# Antibody Fv variants against the DNA polymerase V autoproteolytic subunit

The target was the autoproteolytic subunit of translesion error-prone DNA polymerase V from *Oxalobacter*, or possibly one domain of it.

Target sequence: MATVFPLPHTDSANSRIDLNDIFNIHKPSCFLLRVKGESMTGIGIFEGDTVVVDRSIPPRNSHIVVAAVNGRFLIRRLQKNRTTVRLLPENPAYRAIEPAQGEEMQVWGVVTACLKKLL

Starting Fv, each chain numbered sequentially: VH: EVQLVESGGGLVQPGGSLRLSCAASGFTVSSYSIHWVRQAPGKGLEWVGALWTSGSTDYNSNLKSRFTISRDTSKNTVYLQMNSLRAEDTAVYYCARREDGGEILTFKYWGQGTLVTVSS VL: DIQMTQSPSSLSASVGDRVTITCRASESISIFLSWYQQKPGKAPKLLIYNANTLQSGVPSRFSGSGSGTDFTLTISSLQPEDFATYYCKQWIDLPFTFGQGTKVEIK

In silico complex, binder last:
Amino acid sequence: MATVFPLPHTDSANSRIDLNDIFNIHKPSCFLLRVKGESMTGIGIFEGDTVVVDRSIPPRNSHIVVAAVNGRFLIRRLQKNRTTVRLLPENPAYRAIEPAQGEEMQVWGVVTACLKKLL
Amino acid sequence: EVQLVESGGGLVQPGGSLRLSCAASGFTVSSYSIHWVRQAPGKGLEWVGALWTSGSTDYNSNLKSRFTISRDTSKNTVYLQMNSLRAEDTAVYYCARREDGGEILTFKYWGQGTLVTVSS
Amino acid sequence: DIQMTQSPSSLSASVGDRVTITCRASESISIFLSWYQQKPGKAPKLLIYNANTLQSGVPSRFSGSGSGTDFTLTISSLQPEDFATYYCKQWIDLPFTFGQGTKVEIK
Repeated sequence: MATVFPLPHTDSANSRIDLNDIFNIHKPSCFLLRVKGESMTGIGIFEGDTVVVDRSIPPRNSHIVVAAVNGRFLIRRLQKNRTTVRLLPENPAYRAIEPAQGEEMQVWGVVTACLKKLL
Repeated sequence: EVQLVESGGGLVQPGGSLRLSCAASGFTVSSYSIHWVRQAPGKGLEWVGALWTSGSTDYNSNLKSRFTISRDTSKNTVYLQMNSLRAEDTAVYYCARREDGGEILTFKYWGQGTLVTVSS
Repeated sequence: DIQMTQSPSSLSASVGDRVTITCRASESISIFLSWYQQKPGKAPKLLIYNANTLQSGVPSRFSGSGSGTDFTLTISSLQPEDFATYYCKQWIDLPFTFGQGTKVEIK
């Protein structure tokens, strides 16, 4: 059975929750992108969802990132070890991407939130 | 020092074939994606396709399978093979490459272009 | 395919004028938009990428703005060397597509 908790905010008479404050959407480095495809469904990110991407966060191992590979933008989990970089799906129907095998790749930004519109 | 020089343009009849060359200097062609962009006389720019560093290709869907991009790394050259040419393929053809360390899909370096005229 | 529509198709302006060119995408492209300048007989030159980031060596009188579907290129004080045609290009999805161009003529 699911339980809801109030989001952290002051116990003052503040009557509004601002998602822009919670997810830092006002930062100039933050962008909203629409999800296409199904590579990340295993962690609850589906086609049509909106992700918050922050370009100011240095990409680290295990971050969910937006990356450009061969002219295509992808959402993947970054696997980053001392000398190895891979882009992992969260869906077994998809393969990992290993840019060290000649693929041109740029990590564009780190995904910090996924927003799902239910209506 | 990065230079791209297109060649191989000229007059060709409809239905004919032509191979364009993009000779690179100042860098190794296999280290960067190379893109072809064309411009019909008096018209705007149209992306034709790309050869990615892996050797795979993508093309504008409007060109079907009539065009093929390849490279010869020993000559440091990228080719655009154009078959079954039509009057609408008349254009100046450019090759382009990104800046070092820049955004990978922005075109800093361009050749001067080569004119292909398809006419009876 | 994502269609890019520029406005106006052409304009005439005097040296020193503020010039504004717009570009509209048929669907959201976030900030994945570049602006190019092309002079007659020459290859295009990259001016701006990521909607508002000025390419190295481009004069500061050029600026870009917008996100989503509506984008603007502004020249704050037009100079004689700015006579050219300007193109926007989206690069979020293949095929990459350009606007039809805006010709800027100097009186």

All structures and binding effects described here were computed, not measured.

## 1. Light Ile92 to Leu

Changing light Ile92 to Leu made the modelled interface deteriorate sharply. Ile92, in CDR-L3, had only grazed target Phe73, and the variant could not be placed reliably on the target. So marginal a contact does not explain the result.

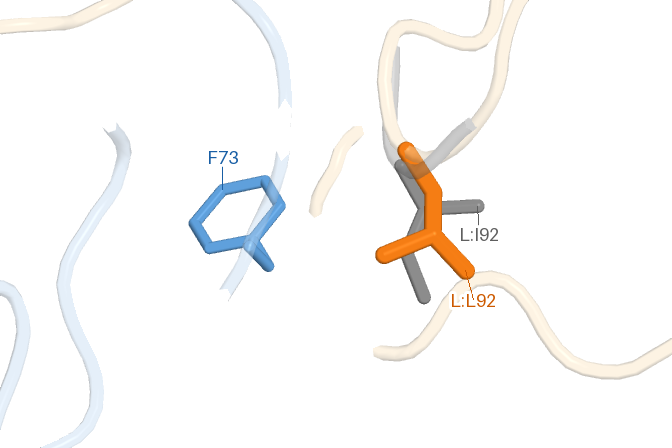
Light Ile92 to Leu near target Phe73, with the old side chain gray, the new one orange and target residues blue. The close-ups each come from a single predicted structure, whose polar contacts are dashed; a bond that most other predictions lack is treated as absent in the text.

## 2. Heavy Thr53 to Ser and light Ile31 to Phe

With heavy Thr53 changed to Ser and light Ile31 to Phe, the modelled interface deteriorated greatly. Thr53 in CDR-H2 had packed against target Glu104 and hydrogen-bonded to its backbone, while Ile31 in CDR-L1 had rested on target Phe31 and Trp108. No dependable pose emerged, and this trial could not separate the two substitutions.

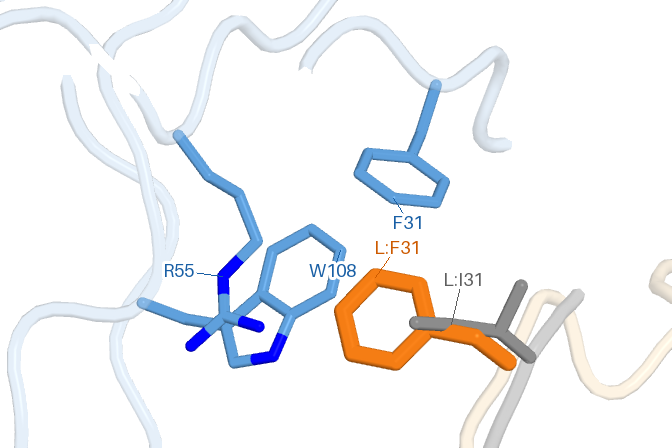
Light Ile31 to Phe beside target Phe31, Arg55 and Trp108.

## 3. Heavy Trp52 to Tyr and Ser54 to Asn

Substituting heavy Trp52 with Tyr and heavy Ser54 with Asn caused a large deterioration in the modelled interface. Within CDR-H2, Trp52 had covered target loop residues Asn70 and Gly71, and Ser54 had brushed target Asn70 and Glu103. The variant's placement was uncertain, and either the smaller ring or the larger amide could have been responsible.

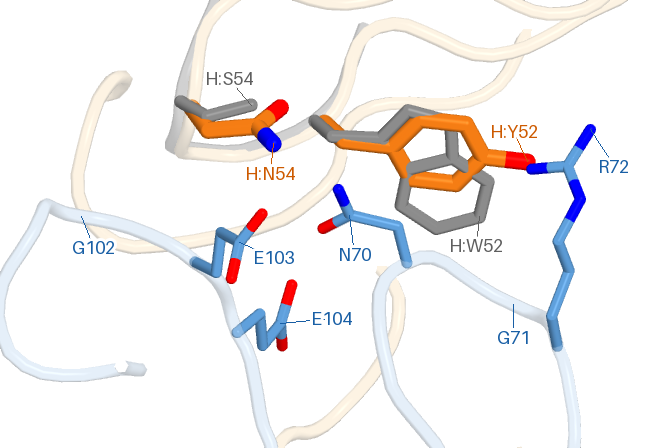
Heavy Trp52 to Tyr and Ser54 to Asn near target Asn70 to Arg72 and Gly102 to Glu104.

## 4. Heavy Ser54 to Arg

When heavy Ser54 alone became Arg, the modelled interface deteriorated severely. The serine's light contact with target Asn70 and Glu103 gave way to a complex with no reliable pose. Although arginine could in principle pair with the nearby glutamates, the site may have lacked room for it.

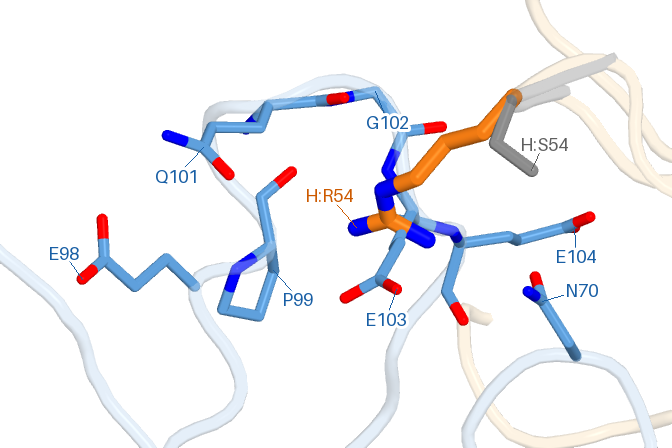
Heavy Ser54 to Arg near target Asn70, Glu98 and Gln101 to Glu104.

## 5. Heavy Asp58 to Gln

Heavy Asp58 to Gln brought a steep deterioration of the modelled interface. This CDR-H2 aspartate had formed a salt bridge with target Arg72, which a neutral amide cannot do. The variant found no convincing pose, suggesting that the charge pair helped to hold the Fv in position.

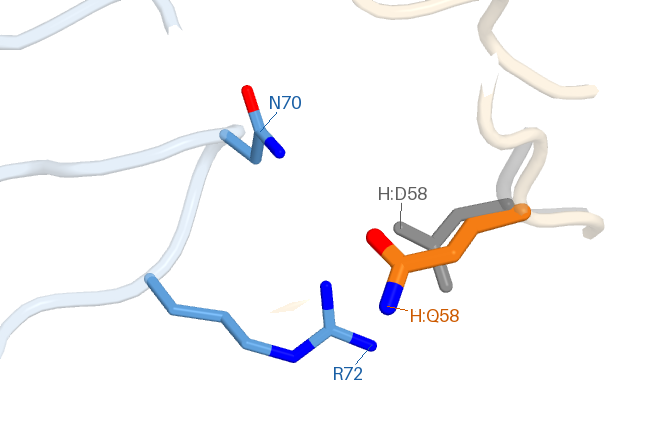
Heavy Asp58 to Gln beside target Asn70 and Arg72.

## 6. Light Asp93 to Leu

After light Asp93 was replaced by Leu, the modelled interface deteriorated greatly. Asp93 in CDR-L3 had made a salt bridge with target Lys36, whereas the variant had no well-defined placement. A hydrophobic side chain may have suited this polar site poorly.

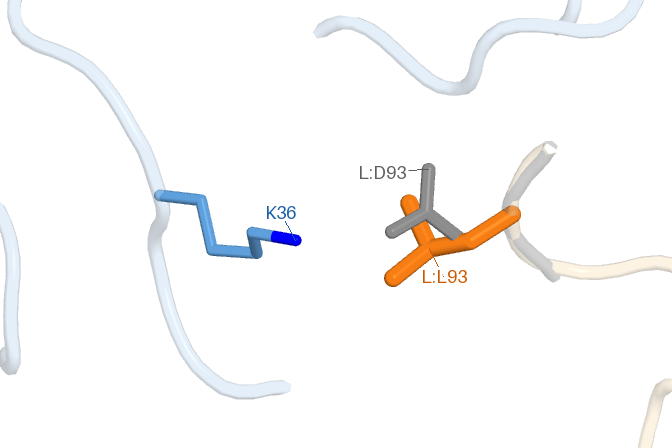
Light Asp93 to Leu beside target Lys36.

## 7. Heavy Thr53 to Ser

Tested alone, heavy Thr53 to Ser made the modelled interface deteriorate sharply, again without a reliable pose. Serine keeps a hydroxyl but lacks the methyl group, which may have supported packing on target Glu104 and oriented the hydrogen bond to its backbone. This substitution was enough to account for trial 2, leaving the effect of light Ile31 to Phe unknown.

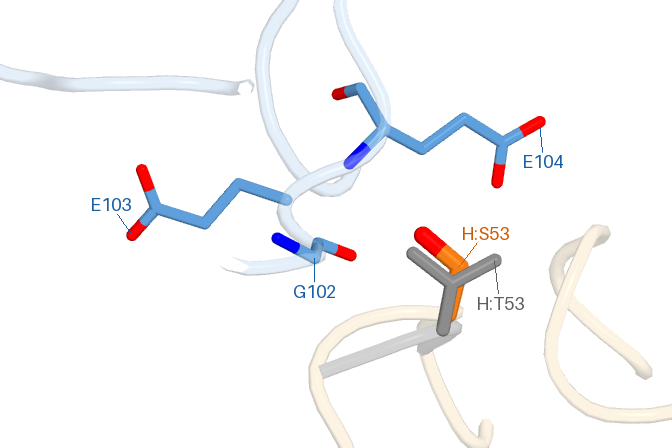
Heavy Thr53 to Ser beside target Gly102, Glu103 and Glu104.

## 8. Light Leu94 to Met

When light Leu94 became Met, the modelled interface improved. Leucine at this CDR-L3 position had packed against target Arg72; methionine kept that contact and also reached target Gly71. Its longer, flexible side chain probably followed the loop more closely. This variant became the working design.

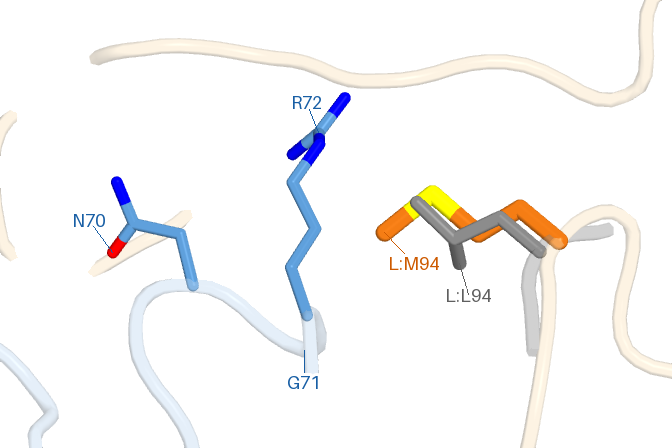
Light Leu94 to Met beside target Asn70, Gly71 and Arg72.

## 9. Heavy Glu103 to Gln and light Trp91 to Phe

Combining heavy Glu103 to Gln with light Trp91 to Phe improved the modelled interface. Heavy Glu103 in CDR-H3 had formed a salt bridge with target Arg55 and a hydrogen bond with target Trp108; glutamine only skimmed these residues and target Gln106. In CDR-L3, Phe91 packed on target Phe73 as the tryptophan had.

Elsewhere, the backbone of heavy Gly102 gained a hydrogen bond to target Gln106, and heavy Leu105 came to rest on target Phe73. CDR-H3 may thus have settled more favorably, although neither substitution could be credited alone. Both entered the working design.

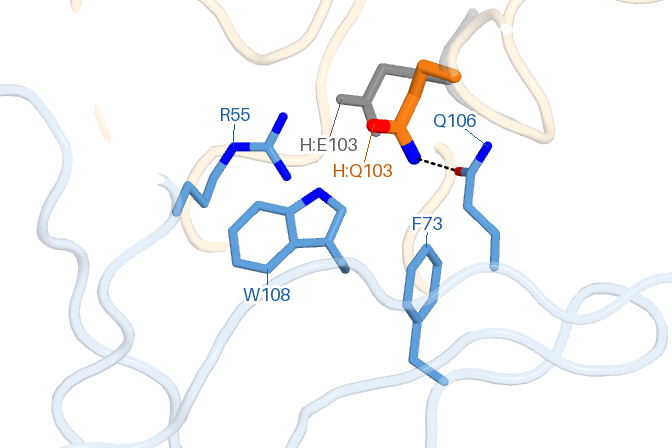
Heavy Glu103 to Gln near target Arg55, Phe73, Gln106 and Trp108.

## 10. Light Asp93 to Gly

A large deterioration of the modelled interface followed the change of light Asp93 to Gly. In the working design, Asp93 made only glancing contact with target Lys36. Glycine made no persistent target contact, and the hydrogen bond from heavy Gly102 to target Gln106 disappeared. A lost salt bridge therefore could not explain both this result and trial 6; aspartate may also have supported the shape of CDR-L3.

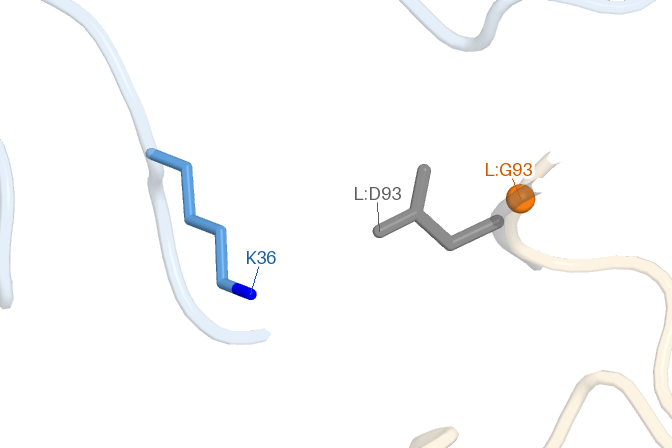
Light Asp93 to Gly beside target Lys36.

## 11. Heavy Thr53 to Phe

Replacing heavy Thr53 with Phe led the modelled interface to deteriorate greatly. Threonine had hydrogen-bonded to the backbone of target Gly102 and Glu104, whereas the ring only packed along target Gly102, Glu103 and Glu104. Heavy Leu105 also left target Phe73, and light Glu27 lost a salt bridge with target Lys36. Together with trial 7, this suggested a need for both threonine's hydroxyl and its compact, branched shape.

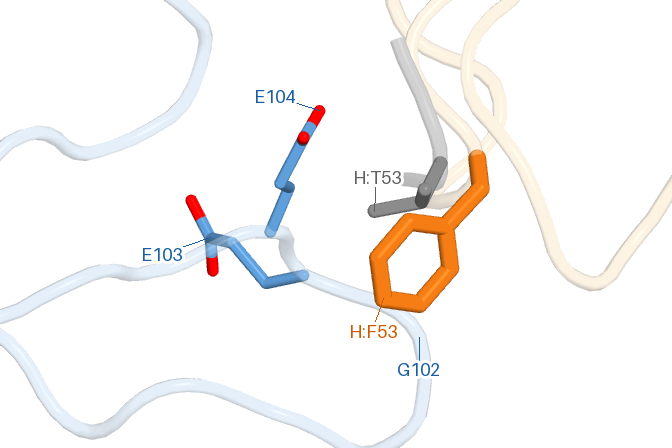
Heavy Thr53 to Phe beside target Gly102, Glu103 and Glu104.

## 12. Light Asn50 to Pro

With light Asn50 changed to Pro, the modelled interface improved. This CDR-L2 asparagine had scarcely reached target Arg55 and Trp108, whereas proline packed against Trp108. Light Tyr49 joined it there, and heavy Ile104 gained contact with target Met105. The added nonpolar packing apparently outweighed the loss of hydrogen bonds from heavy Thr53 to the target Glu104 backbone and from heavy Gly102 to target Gln106. The working design kept the proline.

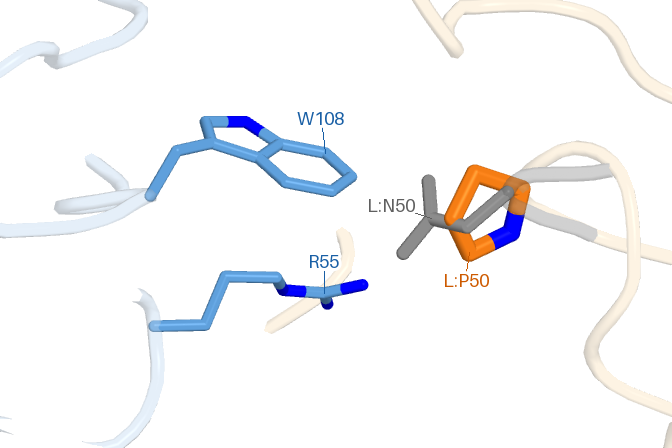
Light Asn50 to Pro beside target Arg55 and Trp108.

## 13. Heavy Trp52 to Asn

On substitution of heavy Trp52 with Asn, the modelled interface deteriorated severely. Asparagine still touched target Asn70 but no longer covered Gly71. Target Glu104 lost its hydrogen bond with heavy Ser33 and its packing with heavy Arg98, and lay close to the like charge of heavy Asp100. Heavy Gln103 traded its hydrogen bond to target Gln106 for contacts with target Trp108. The broad indole had probably steadied the surrounding interface.

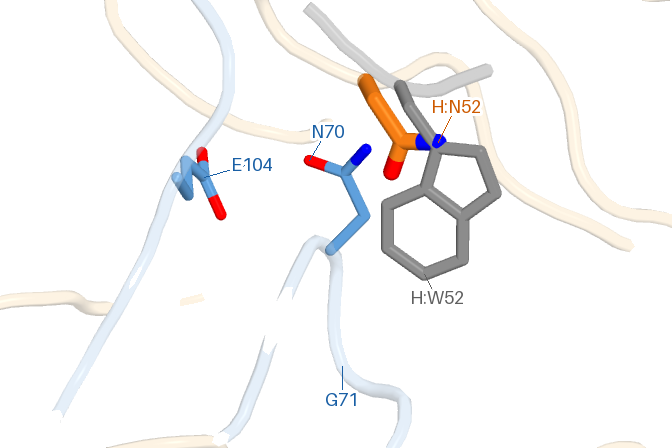
Heavy Trp52 to Asn near target Asn70, Gly71 and Glu104.

## 14. Light Tyr49 to Trp

Light Tyr49 to Trp made the modelled interface deteriorate, though less drastically. The framework tyrosine had packed against target Trp108, but the larger ring kept no lasting target contact, perhaps because it fitted poorly. Heavy Gln103 gained packing on target Trp108 and heavy Thr53 regained its hydrogen bond to the target Glu104 backbone, evidently without compensating. The working design was unchanged.

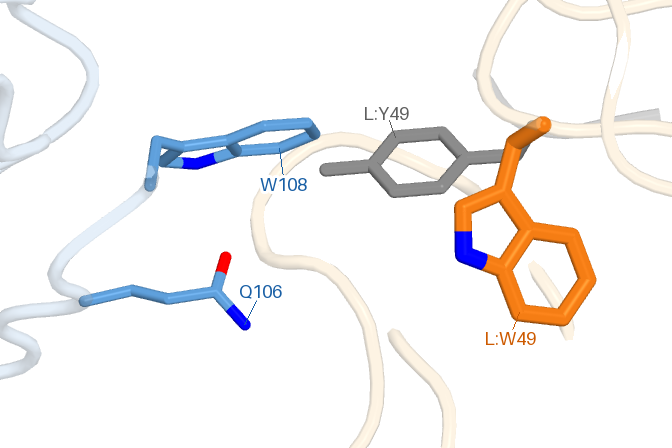
Light Tyr49 to Trp beside target Gln106 and Trp108.

## Final design and target preferences

The best design carried heavy Glu103 to Gln and light Asn50 to Pro, Trp91 to Phe and Leu94 to Met. Its modelled interface was confidently predicted and had improved greatly over the start.

Final sequence: VH: EVQLVESGGGLVQPGGSLRLSCAASGFTVSSYSIHWVRQAPGKGLEWVGALWTSGSTDYNSNLKSRFTISRDTSKNTVYLQMNSLRAEDTAVYYCARREDGGQILTFKYWGQGTLVTVSS VL: DIQMTQSPSSLSASVGDRVTITCRASESISIFLSWYQQKPGKAPKLLIYPANTLQSGVPSRFSGSGSGTDFTLTISSLQPEDFATYYCKQFIDMPFTFGQGTKVEIK

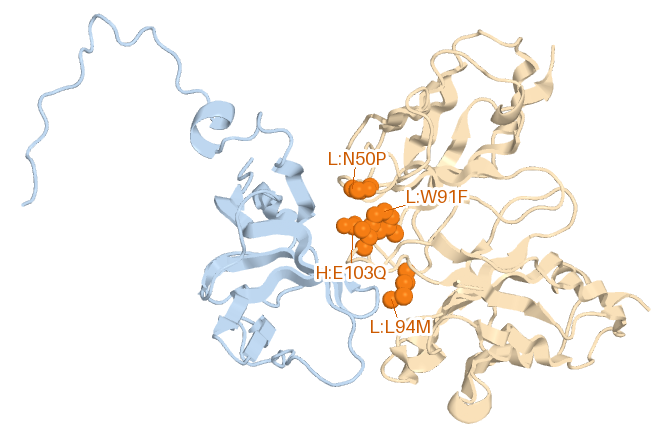
The final complex, with the target pale blue, the binder pale orange and side chains that differ from the start as orange spheres.

The predictions favored aromatic and nonpolar cover for the target's strand residues Phe31, Phe73 and Trp108, supplied by light Ile31, Phe32, Tyr49, Pro50 and Phe91 and heavy Leu105. Heavy Ile104 packed on target Ala68 and Glu104 to Gln106, and neutral heavy Gln103 hydrogen-bonded to Gln106. The target's Asn70 to Arg72 loop was best matched by a broad ring at heavy 52, an acid at heavy 58 and methionine at light 94. The target's Gly102 to Glu104 loop suited hydroxyls at heavy Ser33 and Thr53 and the positive charge of heavy Arg98.

The predictions argued against shrinking heavy Trp52, neutralizing heavy Asp58, replacing heavy Thr53, or enlarging heavy Ser54 or light Tyr49. They also favored keeping light Ile92 and Asp93, although both made little target contact when last tested.